Q: What is the target, and where does the binder sit on it?

A: It is the ribonuclease VapC from Clostridia. The site is mostly helical, with exposed nonpolar side chains bordered by acidic ones. Structures and outcomes here are all computed, with no measured affinity behind them.

Q: The target sequence is: MKKYVFDSYALLVYLQNEQGADLVEAMIEEAQNETAQILISAVNLGEVAYIIERAAGTKKLNEAMALLETLPIEVVNVNKEFALKAAKYKAKNPIAYADCFTLALGVQTGSQIVTGDPEFHKAADQASIIWLPEKIKAN

The starting design, a 69-residue minibinder, is: GLEETLASLQEDYEKLRDRMPEYRAEKAKELLGELREAIDAGDDAAATKIGNTTWAVLFWPTPSNKRLQ

Here is the predicted structure of the unmutated complex.
Amino acid sequence: MKKYVFDSYALLVYLQNEQGADLVEAMIEEAQNETAQILISAVNLGEVAYIIERAAGTKKLNEAMALLETLPIEVVNVNKEFALKAAKYKAKNPIAYADCFTLALGVQTGSQIVTGDPEFHKAADQASIIWLPEKIKAN
Amino acid sequence: GLEETLASLQEDYEKLRDRMPEYRAEKAKELLGELREAIDAGDDAAATKIGNTTWAVLFWPTPSNKRLQ
Repeated sequence: MKKYVFDSYALLVYLQNEQGADLVEAMIEEAQNETAQILISAVNLGEVAYIIERAAGTKKLNEAMALLETLPIEVVNVNKEFALKAAKYKAKNPIAYADCFTLALGVQTGSQIVTGDPEFHKAADQASIIWLPEKIKAN
Repeated sequence: GLEETLASLQEDYEKLRDRMPEYRAEKAKELLGELREAIDAGDDAAATKIGNTTWAVLFWPTPSNKRLQ
């Protein structure tokens, strides 16, 4: 069974229908058909939540969370052990702490990390990564 | 009200079910059944939440739902 870990970028690509959303949706369909497992850390879910609420308000956040609850995506809660594993990655890599939860989860579960965040190039030798397209800047 | 909301969502489901991904259509059908049950139980808070979730499942823009816009 294929295993994917989504970071915040991957989930936002799907929710905002951005470039690469087709790939993320195909993985969701695999998980619906029970041919894949999709994981996201609770920290990265929280990141998605505050980004949506800040950009589009509480009503849009509630709609997005309602949709997410219907999807075959497993939210992995963060205990002390998980937080300390992510902290070891943070100490070794110049990447955001939230990304370290994705990295730690991906390595620990033997999953492919799905992201388009270029920050993950800094840790690409430590994990298997499926790259989504980068967002096109307005300039 | 809630009965009108259910009728509207049911109609939307029937119009859209063949033009949306199977995983969304199956979930929407399930939610419509749960909405009926919550309304019949008089649980207005649950019915409102289920209605909002059903709407999101039917209309949230995704790659497969673009042709519904």

How do they meet?

A: The binder's second and third helices face two stretches of the target, Y14 to Q32 and K60 to L71. Each variant is made from the running best, initially this design, and compared with it.

Q: Take K27Q+P63D. The binder's K27 rests on target T70, and its P63 on target N17, A21, D22 and E25. What happens?

A: Predicted binding is weaker, and the variant has no reliable docked position. An aspartate near two target acids might be unwelcome, but its effect cannot be separated from the loss of the lysine.

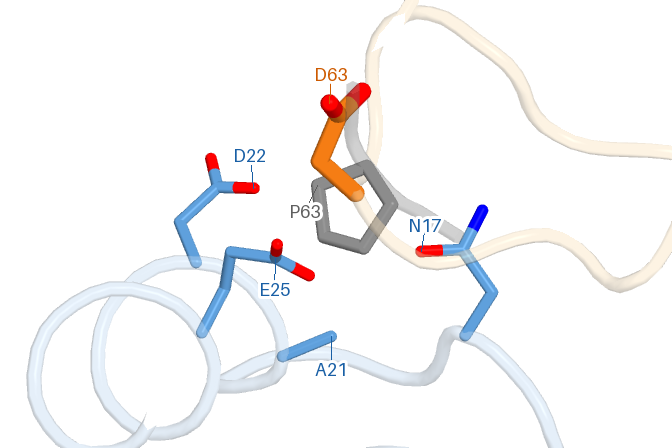
P63D beside target N17, A21, D22 and E25, with the old side chain gray, the new one orange and target residues blue. Only one of the repeated predictions is pictured each time, with dashes for its possible hydrogen bonds; the text counts only contacts that most of the models share.

Q: What about R24Y+T62V? Binder R24 only grazes target Y14 and L67, while T62 lies against target Y14 and hydrogen-bonds to E25.

A: It ranks worse, with its placement uncertain. Valine has threonine's shape without the hydroxyl, so losing the bond to E25 may contribute.

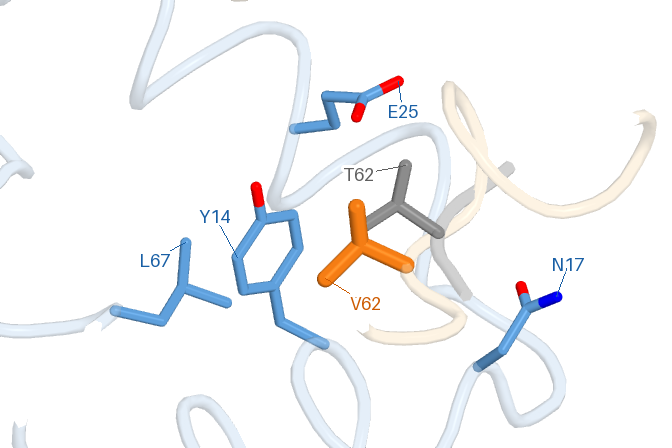
T62V with target Y14, N17, E25 and L67.

Q: In Y23L+W55Y, binder Y23 starts out hydrogen-bonded to target Y14 and E25 and packed against E25, I28, E29 and Q32. W55 leans on target E63. How does it fare?

A: Predicted binding weakens, and no convincing complex emerges. Both side chains shrink, and leucine cannot make the tyrosine's hydrogen bonds, so lost contact is a plausible cause.

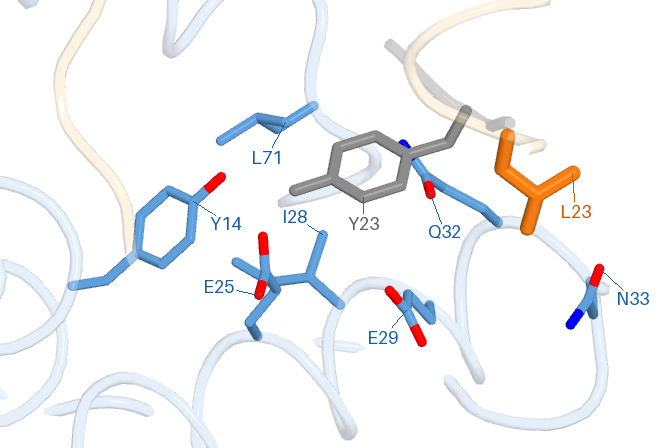
Y23L with target Y14, E25, I28, E29, Q32, N33 and L71.

Q: P21E+P61I replaces two binder prolines. P21, in a loop, brushes target E25 and E29, and P61 brushes target Y14, L15 and N17. The result?

A: The variant ranks worse and has no dependable binding mode. Such faint contacts do not explain the drop, though removing prolines can alter the backbone.

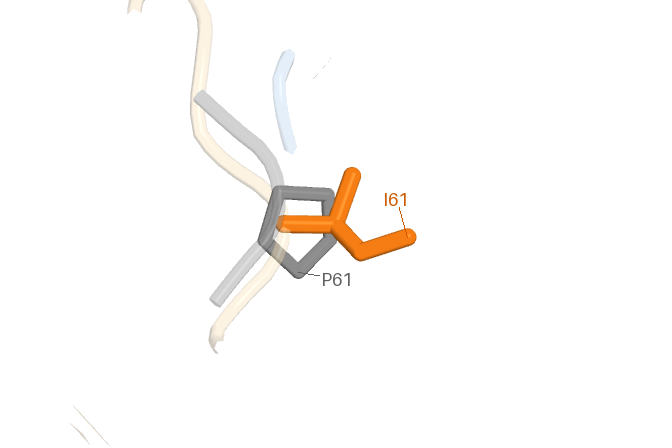
P61I, with no target residue close enough to be drawn.

Q: And R24Q+L31R? Binder R24 is at the edge of target Y14 and L67, and L31 just reaches target T70.

A: Predicted binding is weaker here, with the docking unresolved. Arginine may disturb the binder's own packing where a leucine was, but that is conjecture.

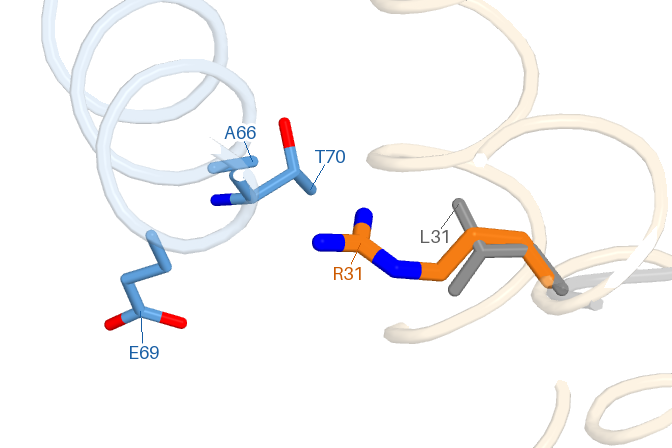
L31R, laid onto the earlier design's pose, with target A66, E69 and T70.

Q: V57I+S64G changes binder V57, which sits against target T70, and S64, which hydrogen-bonds to target E25 through both backbone and side chain. Where does it rank?

A: It ranks worse, without a trustworthy pose. Glycine removes the hydroxyl and loosens the backbone, while isoleucine adds bulk, and either could be responsible.

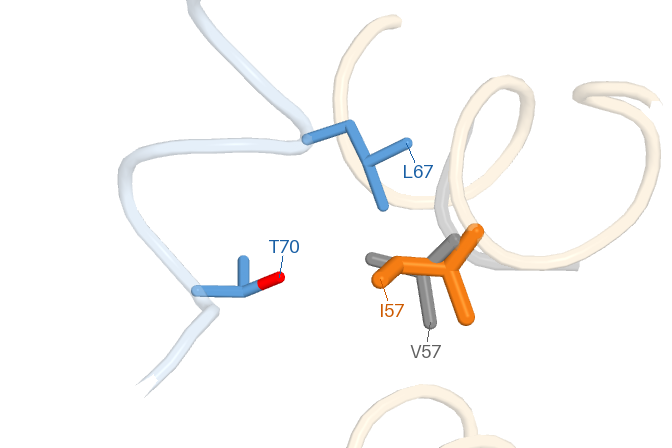
V57I with target L67 and T70.

Q: Consider W60Y+T62V. Binder W60 hydrogen-bonds to the backbone of target L15 and touches L15, K60, E63, A64 and L67. T62 contacts target Y14 and E25.

A: The result is weaker predicted binding and no clear placement. Tyrosine may not reproduce the tryptophan's fit, although T62V again muddies the comparison.

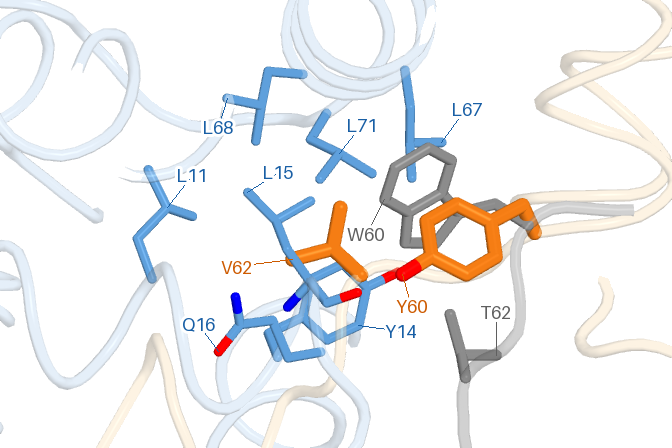
W60Y+T62V, laid onto the earlier design's pose, with target L11, Y14, L15, Q16, L67, L68 and L71.

Q: What does V57T+K66Q do? Binder V57 meets target T70, and K66 makes only glancing contact with target N17.

A: This pair ranks worse, and where it sits is uncertain. Threonine swaps one of valine's methyl groups for a hydroxyl, which may suit a packing role poorly.

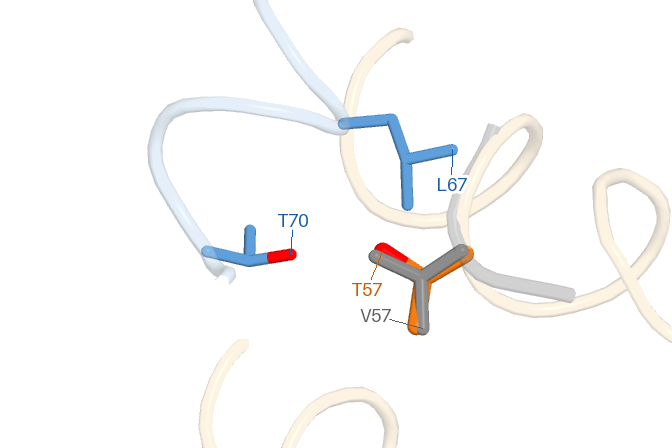
V57T, laid onto the earlier design's pose, with target L67 and T70.

Q: In K49A+A56S+K66T, binder A56 lies on target L67, while K49 and K66 skim target E69 and N17 respectively. What follows?

A: Predicted binding is weaker, with no settled pose. Serine would put a polar group against a leucine, and losing two lysines makes the binder more negative opposite an acidic surface. Both are possible costs.

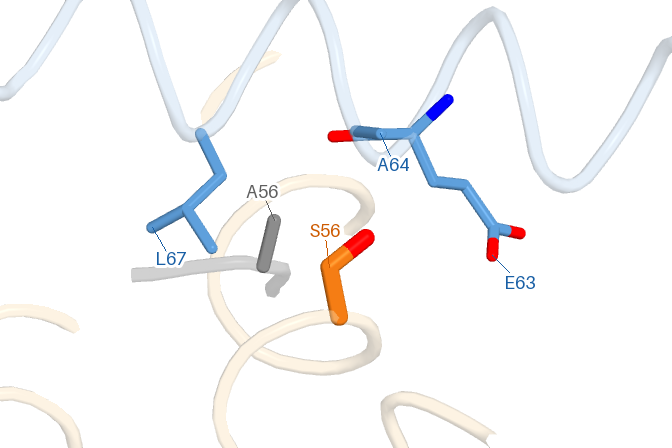
A56S with target E63, A64 and L67.

Q: How about T62Y+P63A+K66F? Binder T62 touches target Y14 and E25, P63 covers target N17, A21, D22 and E25, and K66 hardly reaches target N17.

A: It ranks about the same, so the starting design stays the running best. The pose is unreliable, leaving no contacts to explain the tie, but T62 and P63 can evidently be replaced without a clear drop in rank.

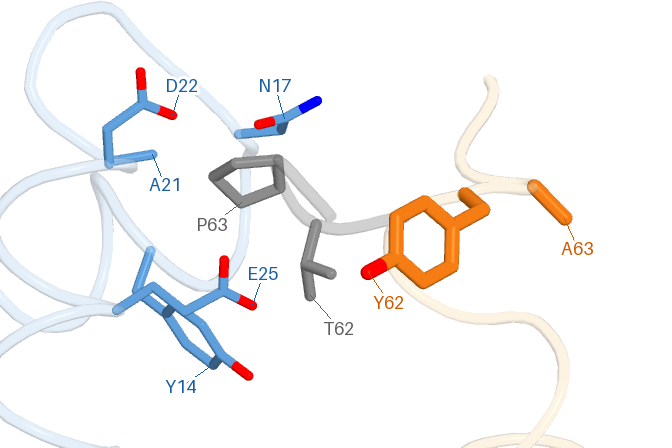
T62Y+P63A, laid onto the earlier design's pose, with target Y14, N17, A21, D22 and E25.

Q: W60Y+P63N alters binder W60, which spans target L15, K60, E63, A64 and L67, and binder P63, beside target N17, A21, D22 and E25. What is predicted?

A: Weaker binding, with no credible docking. Tyrosine at 60 has now fared poorly with two different partners, which casts suspicion on it without isolating it.

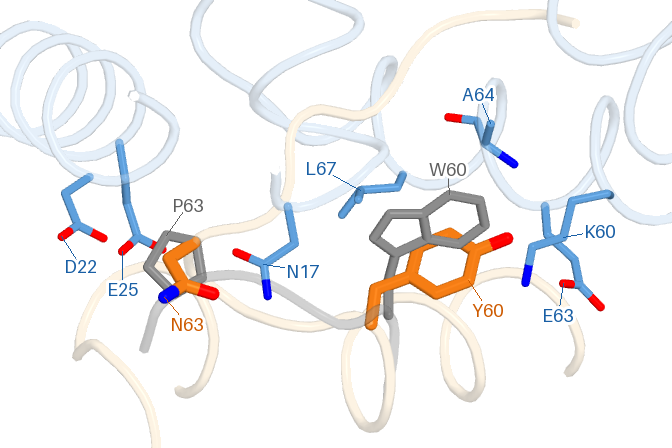
W60Y+P63N, laid onto the earlier design's pose, with target N17, D22, E25, K60, E63, A64 and L67.

Q: Take K27E+A56N+P63L. Binder K27 contacts target T70, A56 contacts target L67, and P63 sits on the target patch around D22.

A: The combination ranks worse, and its position is undetermined. Asparagine may be too large or polar beside L67, and the charge reversal at 27 may also count.

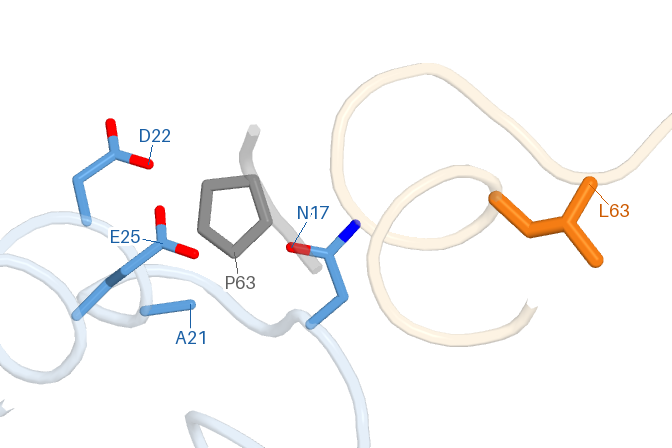
P63L, laid onto the earlier design's pose, with target N17, A21, D22 and E25.

Q: What of T53S+W60R? Binder T53 rests on target A66, and W60 lies between target L15 and L67, reaching K60, E63 and A64.

A: Predicted binding is weaker, and no pose can be trusted. Serine offers less packing surface, and arginine would bring a charge among leucines and near target K60, so both could hurt.

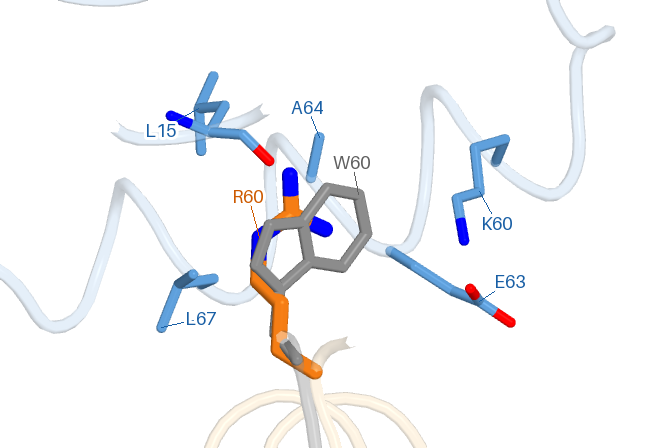
W60R, laid onto the earlier design's pose, with target L15, K60, E63, A64 and L67.

Q: In T53L+P61E+P63E, binder T53 starts against target A66. P61 grazes target Y14, L15 and N17, and P63 touches target N17, A21, D22 and E25. How does it compare?

A: It ranks better and becomes the running best. Binder L53 covers target A66, E69 and T70, binder K49 gains a salt bridge to E69, and binder A56 now meets A66. Neither new glutamate holds a steady target contact, and binder S64 loses its backbone bond to target E25.

Leucine's larger nonpolar surface may seat the helix better, while removing the prolines may change its end. No one replacement can take the credit. Since glutamate is accepted at 63, charge alone is a doubtful explanation for the earlier P63D result.

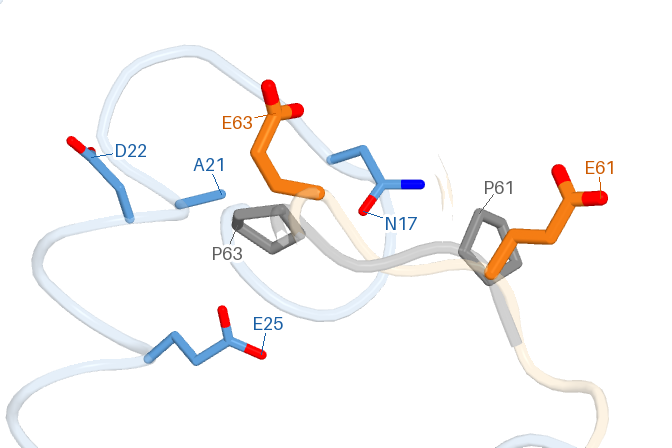
P63E+P61E with target N17, A21, D22 and E25.

Q: On that design, what does V57I+W60H do? Binder V57 lies on target T70. W60 bonds to the target L15 backbone and packs against L15, K60, E63, A64 and L67.

A: Predicted binding is weaker than for the running best, and the binder shifts position. I57 still meets T70. H60 bonds to the backbone of target Y14 and touches Y14, L15 and L67, leaving K60, E63 and A64. The smaller ring or the bulkier isoleucine could be behind the shift and the drop.

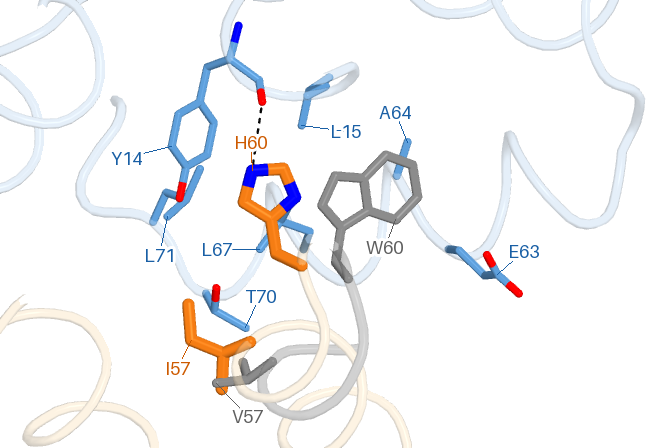
W60H+V57I with target Y14, L15, E63, A64, L67, T70 and L71.

Q: Consider Y23W+S64R. Binder Y23 hydrogen-bonds to target Y14 and E25 and lies against E25, I28, E29 and Q32. S64 now has no steady target contact.

A: This variant ranks far better and takes over as the running best. W23 gives up the tyrosine's hydrogen bonds and packs on target I28, E29, Q32 and L71. R64 forms a salt bridge with target E25, lies against Y14 and N17, and makes backbone-involving hydrogen bonds with both. Binder R24 also bonds to the side chain and backbone of target T70, and binder E61 meets target L67.

The two replacements may complement each other, with the larger ring reaching more nonpolar surface while arginine takes over as E25's partner. Their separate shares are unknown.

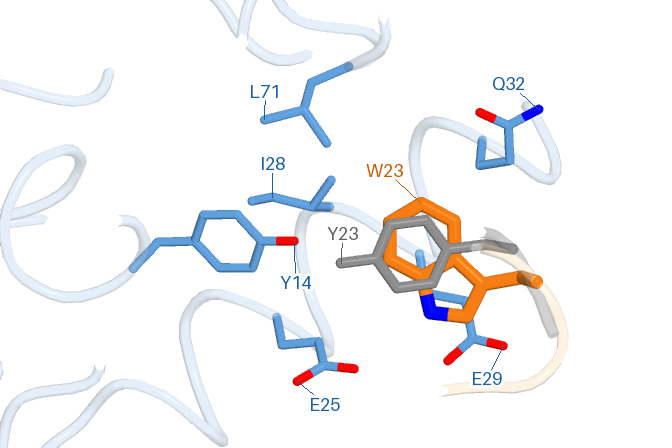
Y23W with target Y14, E25, I28, E29, Q32 and L71.

Q: And W60H+E63Q? Binder W60 still bonds to the target L15 backbone and contacts L15, K60, E63, A64 and L67. The binder's own E63 has no steady target partner.

A: Predicted binding is stronger, making this the running best. H60 bonds to the backbone of target Y14 and packs on Y14, N17 and L67. Q63 only brushes target N17, while binder R67 gains a hydrogen bond to it. Binder R64 loses its bond to the Y14 backbone. Binder E61 loses a bond to Y14 and its contact with L67, and ends up near target E25, a like charge.

Glutamine may help by removing a negative charge near an acidic surface. W60H appeared earlier in a variant that ranked worse, so its effect may depend on its surroundings, or the accompanying replacements may decide both outcomes.

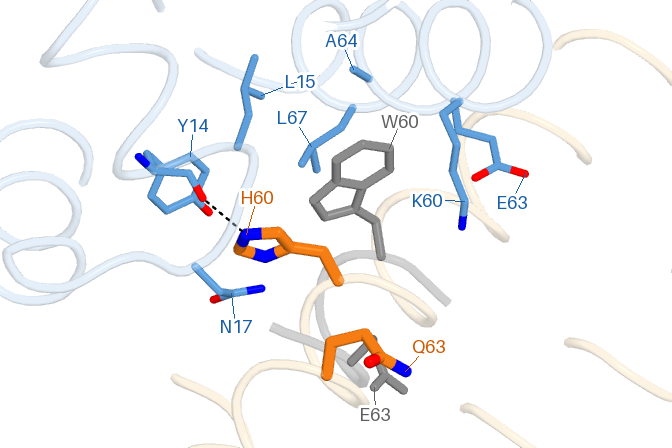
W60H+E63Q with target Y14, L15, N17, K60, E63, A64 and L67.

Q: Which design is best overall?

A: That one, carrying Y23W+T53L+W60H+P61E+P63Q+S64R relative to the start. It ranks far better than the starting design, and its interface is predicted with confidence.

Its sequence is: GLEETLASLQEDYEKLRDRMPEWRAEKAKELLGELREAIDAGDDAAATKIGNLTWAVLFHETQRNKRLQ

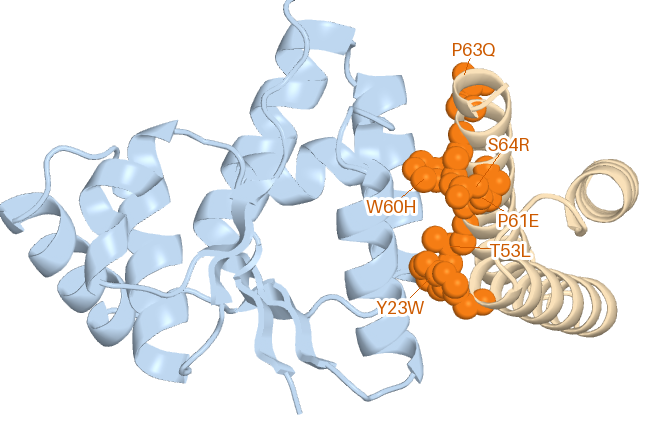
The whole final complex, with the target pale blue, the binder pale orange and side chains that differ from the start as orange spheres.

Q: What does this target want from a binder?

A: The predictions favor a nonpolar face on the third helix, with leucine at binder position 53, alanine at 56 and valine at 57 covering target A66, L67 and T70. Binder W55 rests on target E63. A large aromatic at 23 suits target I28 and L71, and a ring with an NH donor at 60, histidine or tryptophan, can lie on target L67 while bonding to the backbone at Y14 or L15.

Around that face they favor positive side chains: binder K49 with target E69, R64 with target E25, R24 with target T70 and R67 with target N17. Binder E61 beside target E25 looks like a remaining liability.

The changes to be wary of are polar residues at 56, isoleucine or threonine at 57, tyrosine or arginine at 60, leucine at 23 and valine at 62. Each appears only in variants that rank worse, but always alongside other replacements, so these cautions are inferences.